# Mutating a minibinder against a Kyanoviridae antenna protein

The target is an antenna protein from Kyanoviridae, or possibly one domain of it.

Target sequence: MDATNGCEEFIRVIEGTYTNKKQAQSDPTGFIWAWIQWINLGDSKLQSRQWYHHDGEVYRERNFIVQKSNDNIILVNHTLEWKPVGCDIQWKVAHDGWKSEGSCTIGDLEVYYTGYLSKGQYRSWDRGFVNGKQVIGNTKSEFIFDRQYKKL

Starting binder sequence: MSKSLEANIEYLEVLKKKYKELHAEVIELSGKGGSPEEIYEIFDDLDDVANMIQEVKRIIKEQQ

This is the structural model for those sequences.
Amino acid sequence: MDATNGCEEFIRVIEGTYTNKKQAQSDPTGFIWAWIQWINLGDSKLQSRQWYHHDGEVYRERNFIVQKSNDNIILVNHTLEWKPVGCDIQWKVAHDGWKSEGSCTIGDLEVYYTGYLSKGQYRSWDRGFVNGKQVIGNTKSEFIFDRQYKKL
Amino acid sequence: MSKSLEANIEYLEVLKKKYKELHAEVIELSGKGGSPEEIYEIFDDLDDVANMIQEVKRIIKEQQ
Repeated sequence: MDATNGCEEFIRVIEGTYTNKKQAQSDPTGFIWAWIQWINLGDSKLQSRQWYHHDGEVYRERNFIVQKSNDNIILVNHTLEWKPVGCDIQWKVAHDGWKSEGSCTIGDLEVYYTGYLSKGQYRSWDRGFVNGKQVIGNTKSEFIFDRQYKKL
Repeated sequence: MSKSLEANIEYLEVLKKKYKELHAEVIELSGKGGSPEEIYEIFDDLDDVANMIQEVKRIIKEQQ
């Protein structure tokens, strides 16, 4: 297994623009129509941008340093100003792509995350709890983002 | 150009209201077990309105 190929392949697979349109159409009460874009910044760096379809306003942006740790890919989470945020994302090789699962704490916020990445799809479910009460994230299930092949 | 800016700002609010109305319609239809075809058609309308919102926002930004 090629270690360099692992990070570069992960970046090649994840970069792109995705939307959960099919999910939002199938369950409009459960899921707002949203977008996530993964941008390859070069030098093993990625940026994510998320926005809602209705207004096009980016509501979350993060920078990541892509690292390899043993057989895992680690996204080291940063602000756009390259300040560490915590809650780094660990991705493990899976049958048809990568899967992530983990937890972290930022102050009194407990975060649980799961994710899935394949050539055509990106899924994420980030849930945040304060004193056992969910204050962040979709309460129903993961967002399912399908890759868009049309450029905008 | 200044009148065009004010008109575009007003139009943007009309479009946002239209989007909210369409979204509420699809929520209600989904709750009543509406057909996928009916829901998809409203989503096409949502997409059209969202695209107009993005274009008007771009124009307003250029005017400022």

The structures here are computed rather than measured, so read every effect on binding as a prediction.

## Tyr11 to Arg and Ser30 to His

Both mutations lie in the binder's first helix. Tyr11 makes no lasting contact with the target, while Ser30 rests against the target's Pro28. When the pair is introduced into the starting design, predicted binding improves.

Arg11 stays clear of the target. His30 keeps the contact with Pro28 and adds a hydrogen bond to the backbone of target Ser26. Histidine reaches farther than serine and offers both a flat ring and polar nitrogens, so it is the likelier contributor, although the two changes are not separated. This mutant becomes the template, the best design so far, on which further mutations are made.

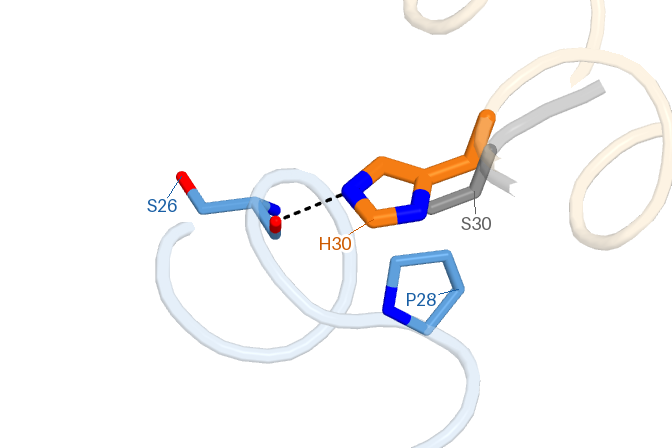
Ser30 to His beside target Ser26 and Pro28, with the old side chain in gray, the new one in orange and target residues in blue. Here and below, any dashes link polar atoms that lie close in one sampled model; the text goes by what most predictions agree on, which may be fewer bonds.

## His23 to Phe

His23, in the binder's first helix, only grazes target Pro28. Here the change to Phe lowers predicted binding.

The mutant cannot be placed reliably on the target, so there are no new contacts to inspect. Histidine's polarity or smaller ring may matter, but its faint contact does not explain the loss. The template keeps His23.

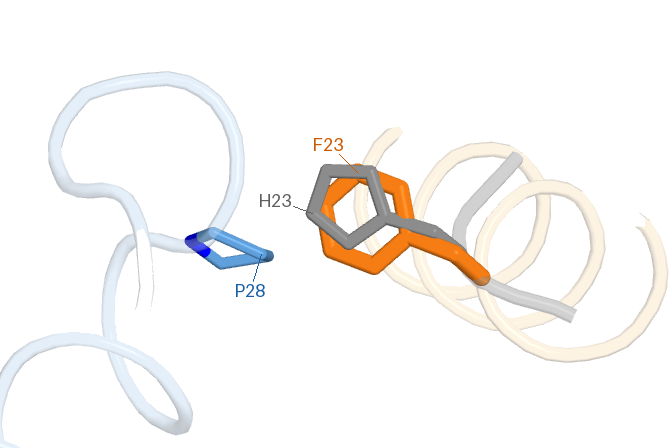
His23 to Phe near target Pro28.

## Tyr19 to Glu, Asp47 to Gln and Lys57 to Arg

In the binder's first helix, Tyr19 lies against target His54. In the second, Asp47 touches target Trp33 and hydrogen-bonds to His53, while Lys57 forms a salt bridge with target Glu57 and a hydrogen bond to the backbone of Asp55. Per the model, these mutations together probably lower affinity a great deal.

No dependable complex emerges. Removing an aromatic ring, neutralizing an acid and reshaping a positive charge could each do harm, and the blame cannot be divided. All three are dropped.

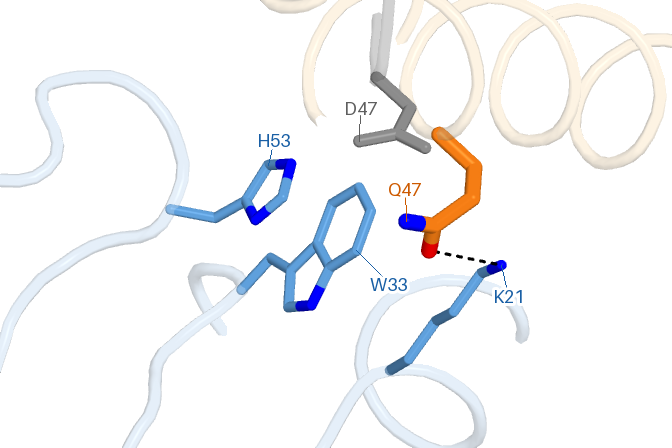
Asp47 to Gln with target Lys21, Trp33 and His53.

## Tyr19 to His and His30 to Trp

Binder Tyr19 contacts target His54, and binder His30 meets Pro28 and bonds to the Ser26 backbone. When you put these mutations into the binder, predicted affinity falls sharply.

The binding geometry becomes uncertain. Both positions remain aromatic, which suggests that having a ring is not enough: histidine may be too short at 19, or tryptophan too bulky at 30. The template is unchanged.

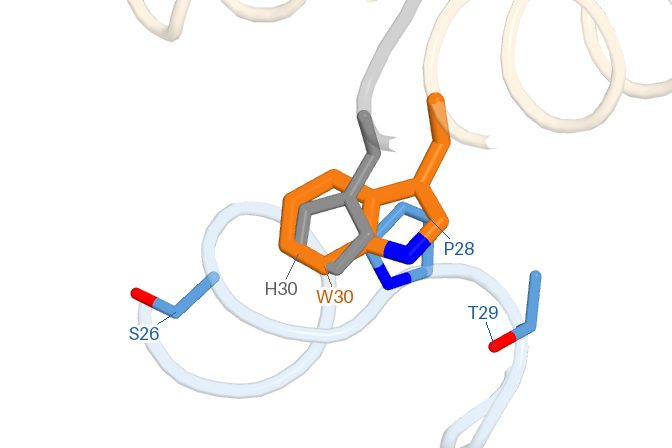
His30 to Trp with target Ser26, Pro28 and Thr29.

## Ile27 to Met

Ile27, in the binder's first helix, sits against the target's loop residues Pro28 and Thr29. In terms of predicted binding, Met is a step backward from the template.

The model gives no trustworthy placement, and the contacts offer no clear reason. Both side chains are hydrophobic, yet one apparently cannot stand in for the other here. Ile27 stays.

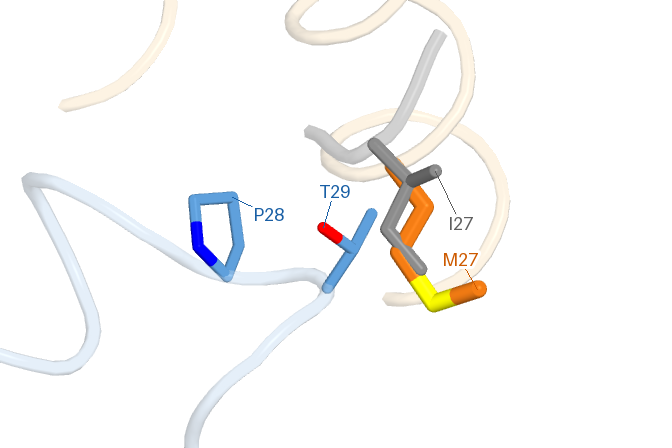
Ile27 to Met beside target Pro28 and Thr29.

## Lys57 to Leu

Binder Lys57 pairs with target Glu57 and hydrogen-bonds to the Asp55 backbone. Taken on its own, the mutation to Leu appears to disfavor binding in the model.

The mutant's position on the target is unresolved. Leucine has neither a charge nor a side-chain hydrogen-bond donor, so losing lysine's polar links to this acidic loop is a plausible cause. Lys57 is retained.

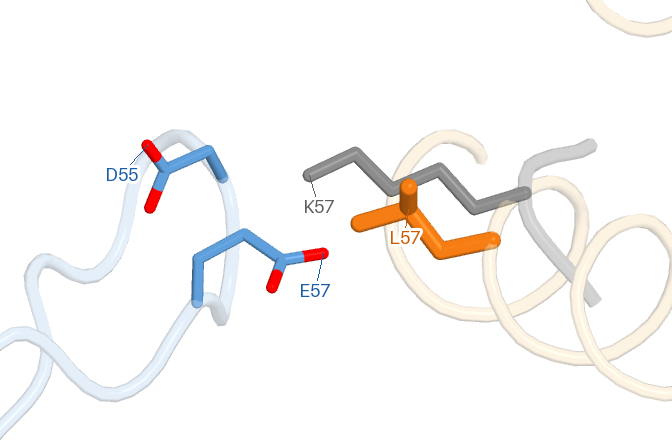
Lys57 to Leu with target Asp55 and Glu57.

## Gln54 to Tyr

Gln54, in the binder's second helix, just brushes target His53, Asp55 and Gly56. When Tyr is introduced into the template, predicted binding improves greatly.

Tyr54 hydrogen-bonds to both the side chain and the backbone of His53, and lies against Asp55 and Gly56. Glycine has no side chain, which leaves the loop's backbone accessible to a flat ring. The gain probably comes from covering that surface while also satisfying nearby polar groups. As the only mutation, Tyr54 earns the credit, and this mutant becomes the template.

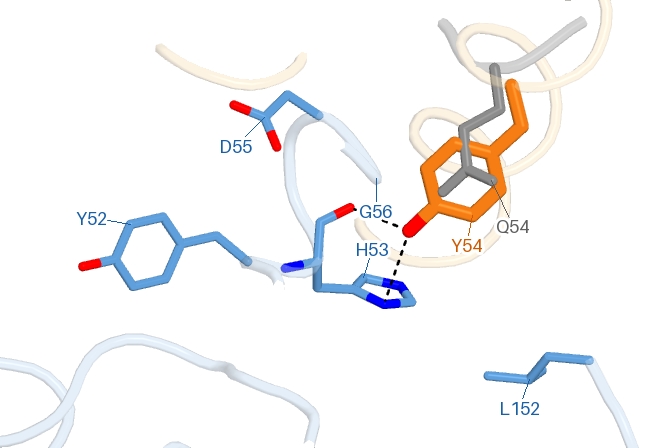
Gln54 to Tyr among target Tyr52, His53, Asp55, Gly56 and Leu152.

## Tyr19 to Leu

Binder Tyr19 leans on target His54. Here the change to Leu lowers predicted binding steeply.

No convincing bound arrangement is found. Unlike the earlier mutants at 19, this one isolates the position. Leucine is hydrophobic but shorter and not flat, so the site probably depends on tyrosine's particular reach and shape, a reading that also fits the Glu and His mutants. Tyr19 remains.

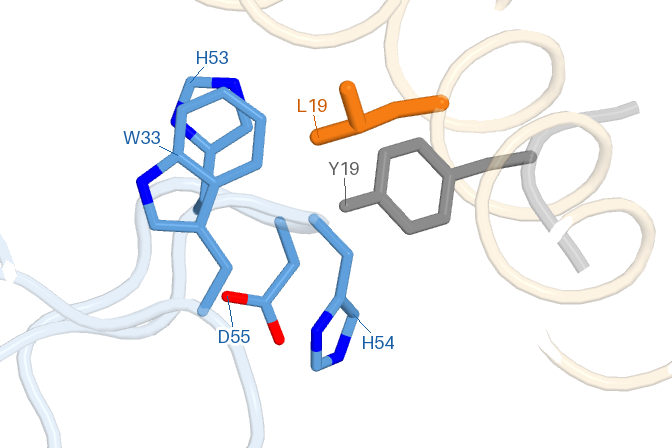
Tyr19 to Leu with target Trp33, His53, His54 and Asp55.

## His23 to Phe and Ala50 to Leu

Binder His23 lightly touches target Pro28, and Ala50, in the binder's second helix, sits against target His53. Per the model, the pair probably reduces affinity by a wide margin.

The complex cannot be modeled with confidence. An alanine already in contact may leave little room for leucine. However, Phe23 was unfavorable alone in an earlier template, so Leu50's share is unknown. Neither is kept.

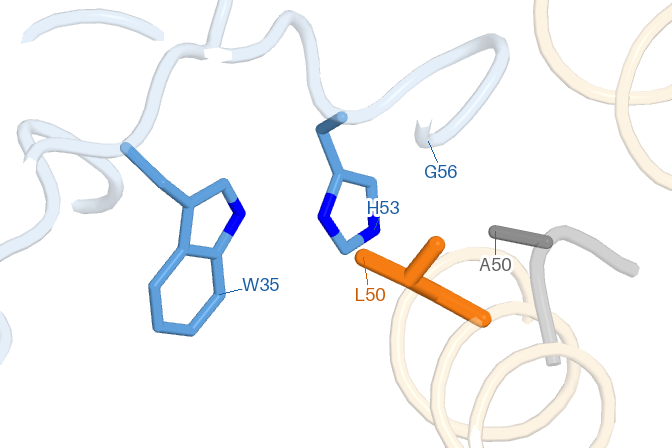
Ala50 to Leu with target Trp35, His53 and Gly56.

## Tyr40 to Gln, Ala50 to Val and Tyr54 to Lys

All three positions are in the binder's second helix. Tyr40 contacts target Gln25, Ala50 contacts His53, and Tyr54 bonds to His53 while covering Asp55 and Gly56. When you put these mutations into the binder, expected affinity drops a long way.

The model does not settle on a binding mode. Losing Tyr54 is the natural suspect, given its earlier effect, although valine may also crowd His53 and Gln40 may contribute. The template stands.

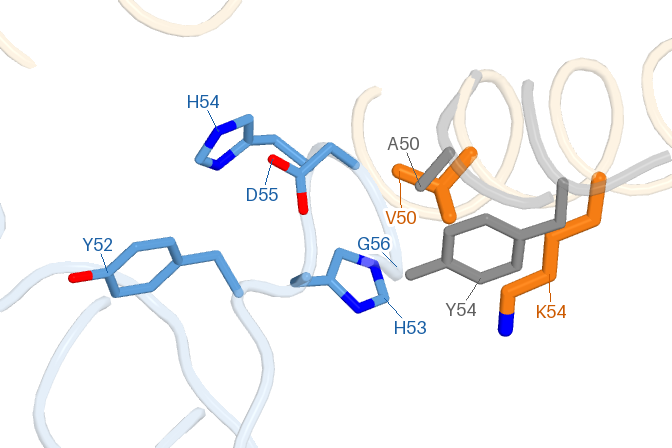
Tyr54 to Lys and Ala50 to Val with target Tyr52, His53, His54, Asp55 and Gly56.

## His30 to Ile

Binder His30 touches target Pro28 and hydrogen-bonds to the Ser26 backbone. In terms of predicted binding, Ile is a large step backward from the template.

Its placement is too uncertain to read contacts from. Isoleucine cannot make that side-chain hydrogen bond, but the original serine did not make it either and still gave a bound model. Shape may therefore matter too, with branched isoleucine, like bulky tryptophan, fitting poorly. His30 stays.

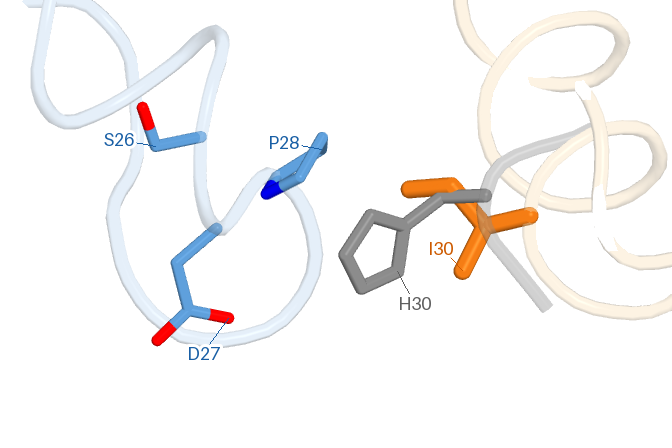
His30 to Ile with target Ser26, Asp27 and Pro28.

## Val26 to Ala, Pro36 to Gln and Glu38 to Arg

Val26, in the binder's first helix, touches target Pro28. Pro36 and Glu38, early in the second helix, have no persistent target contacts. Taken together, the three mutations appear to favor binding in the model.

Ala26 still meets Pro28, Gln36 gains a hydrogen bond to the backbone of target Gln25, and Arg38 remains off the interface. Elsewhere, binder His30 now touches target Asp27, and binder Phe43 adds Pro28 to its contacts with Ala24, Gln25 and Trp33. The smaller alanine may let the binder settle closer, and glutamine supplies a donor that proline lacks, but no single mutation can be credited. All three enter the template.

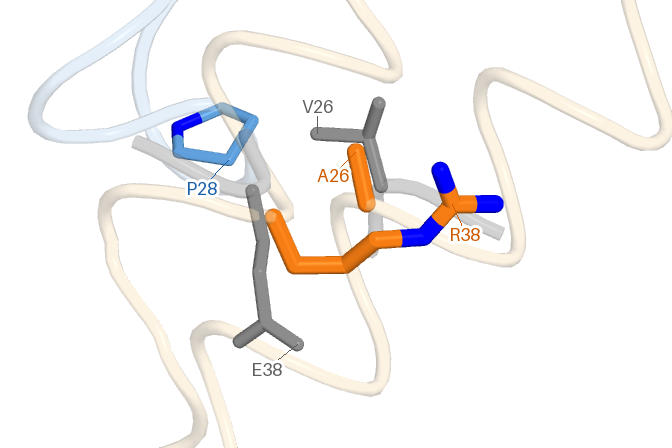
Val26 to Ala and Glu38 to Arg, shown with target Pro28.

## Tyr19 to Trp and Asp47 to Tyr

Binder Tyr19 contacts target His54, while binder Asp47 touches Trp33 and bonds to His53. When these mutations are introduced into the template, predicted binding is severely weakened.

No reliable structure of the complex results. Both replacements are larger and could crowd the target's adjacent histidines, and Tyr47 also removes a short, charged hydrogen-bond acceptor. Either change could be responsible, and both are discarded.

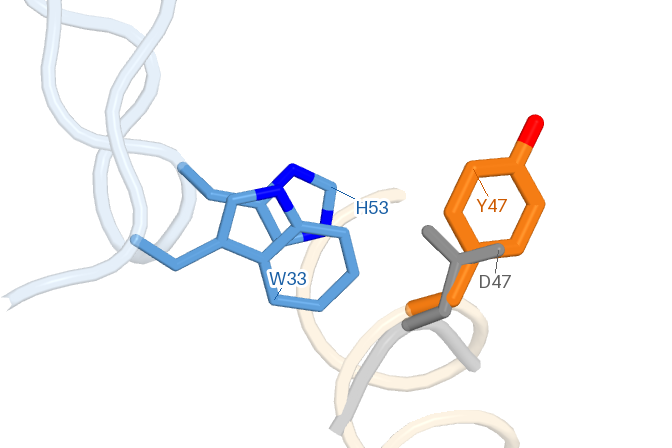
Asp47 to Tyr with target Trp33 and His53.

## Lys61 to Arg

Lys61, near the end of the binder's second helix, has no stable contact with the target. Here Arg keeps predicted binding about steady.

Arg61 does not engage the target either. Preserving a charge away from the interface presumably changes little, and the template keeps Lys61.

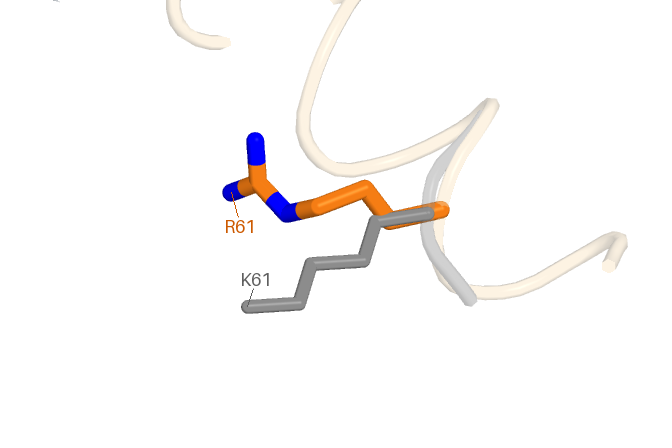
Lys61 to Arg, with no target residue close enough to be drawn.

## Ile27 to Lys and Tyr40 to Ile

Binder Ile27 lies against target Pro28 and Thr29, and binder Tyr40 against Gln25. Per the model, this pair probably does not alter affinity appreciably.

Lys27 keeps the same partners, perhaps through the hydrocarbon part of its side chain, while Ile40 only skims Gln25. Close contact at 40 may be dispensable, unless the two effects cancel. Why Lys is tolerated at 27 when Met was not, in an earlier template, is unexplained. Neither mutation is adopted.

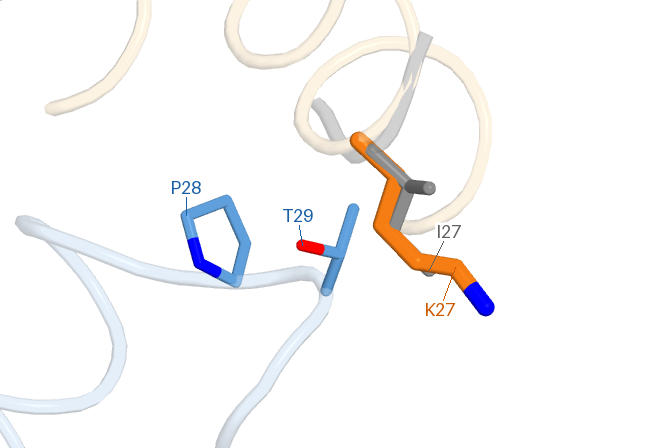
Ile27 to Lys beside target Pro28 and Thr29.

## Ile27 to Lys, Glu41 to Ser and Met52 to Gln

Binder Ile27 contacts target Pro28 and Thr29, whereas Glu41 and Met52, in the second helix, do not regularly touch the target. When you put these mutations into the binder, predicted affinity roughly holds.

Lys27 again meets Pro28 and Thr29, and Ser41 and Gln52 stay out of contact. This supports the inference that lysine is acceptable at 27 without offering an advantage. The template is unchanged.

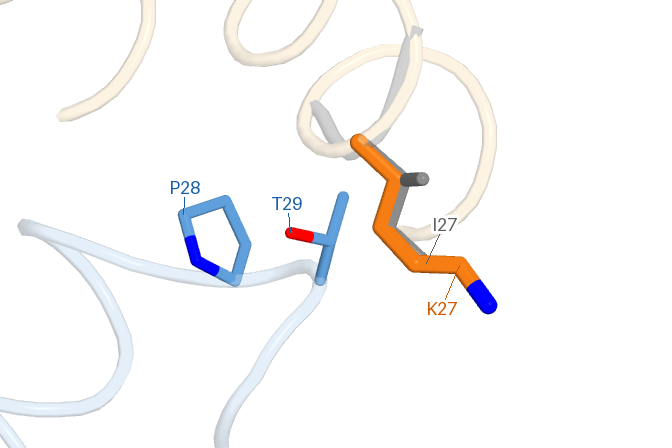
Ile27 to Lys, shown with target Pro28 and Thr29.

## The final design and what the target wants

The best design carries Tyr11 to Arg, Val26 to Ala, Ser30 to His, Pro36 to Gln, Glu38 to Arg and Gln54 to Tyr. It is predicted to bind far better than the starting design, and its interface is modeled with confidence.

Final binder sequence: MSKSLEANIERLEVLKKKYKELHAEAIELHGKGGSQERIYEIFDDLDDVANMIYEVKRIIKEQQ

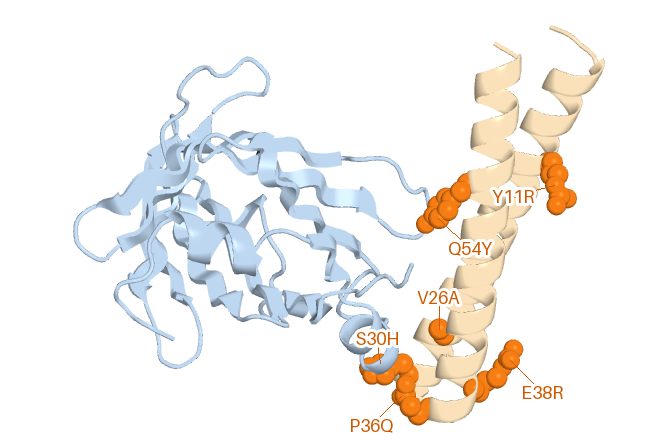
The whole final complex, with the target in pale blue, the binder in pale orange and side chains that differ from the start as orange spheres.

The predictions favor a binder that engages two patches. At the target's loop from His53 to Glu57, they favor tyrosine at binder positions 19 and 54, one lying against His54 and the other bonding to His53 and covering Asp55 and Gly56. Binder Lys57 supplies a positive charge and a donor for target Glu57 and the Asp55 backbone. A short acid at 47 and a small alanine at 50 also seem to suit target His53, although their replacements were tested only in combination.

At the target's stretch from Ala24 to Thr29, the predictions favor histidine at binder position 30 and are consistent with a small residue at 26 and a hydrogen-bond donor at 36. Binder Phe43, never mutated, spans this patch and target Trp33. Position 27 accepts Ile or Lys, and position 40 seems to tolerate a looser contact.

The predictions argue against replacing either key tyrosine, against Phe at 23, Met at 27, Ile at 30 and Leu at 57, and more tentatively against added bulk at 30, 47 or 50. On this target, they favor side chains that combine a close fit with hydrogen bonds, often to exposed backbone, over those that are merely larger or more hydrophobic.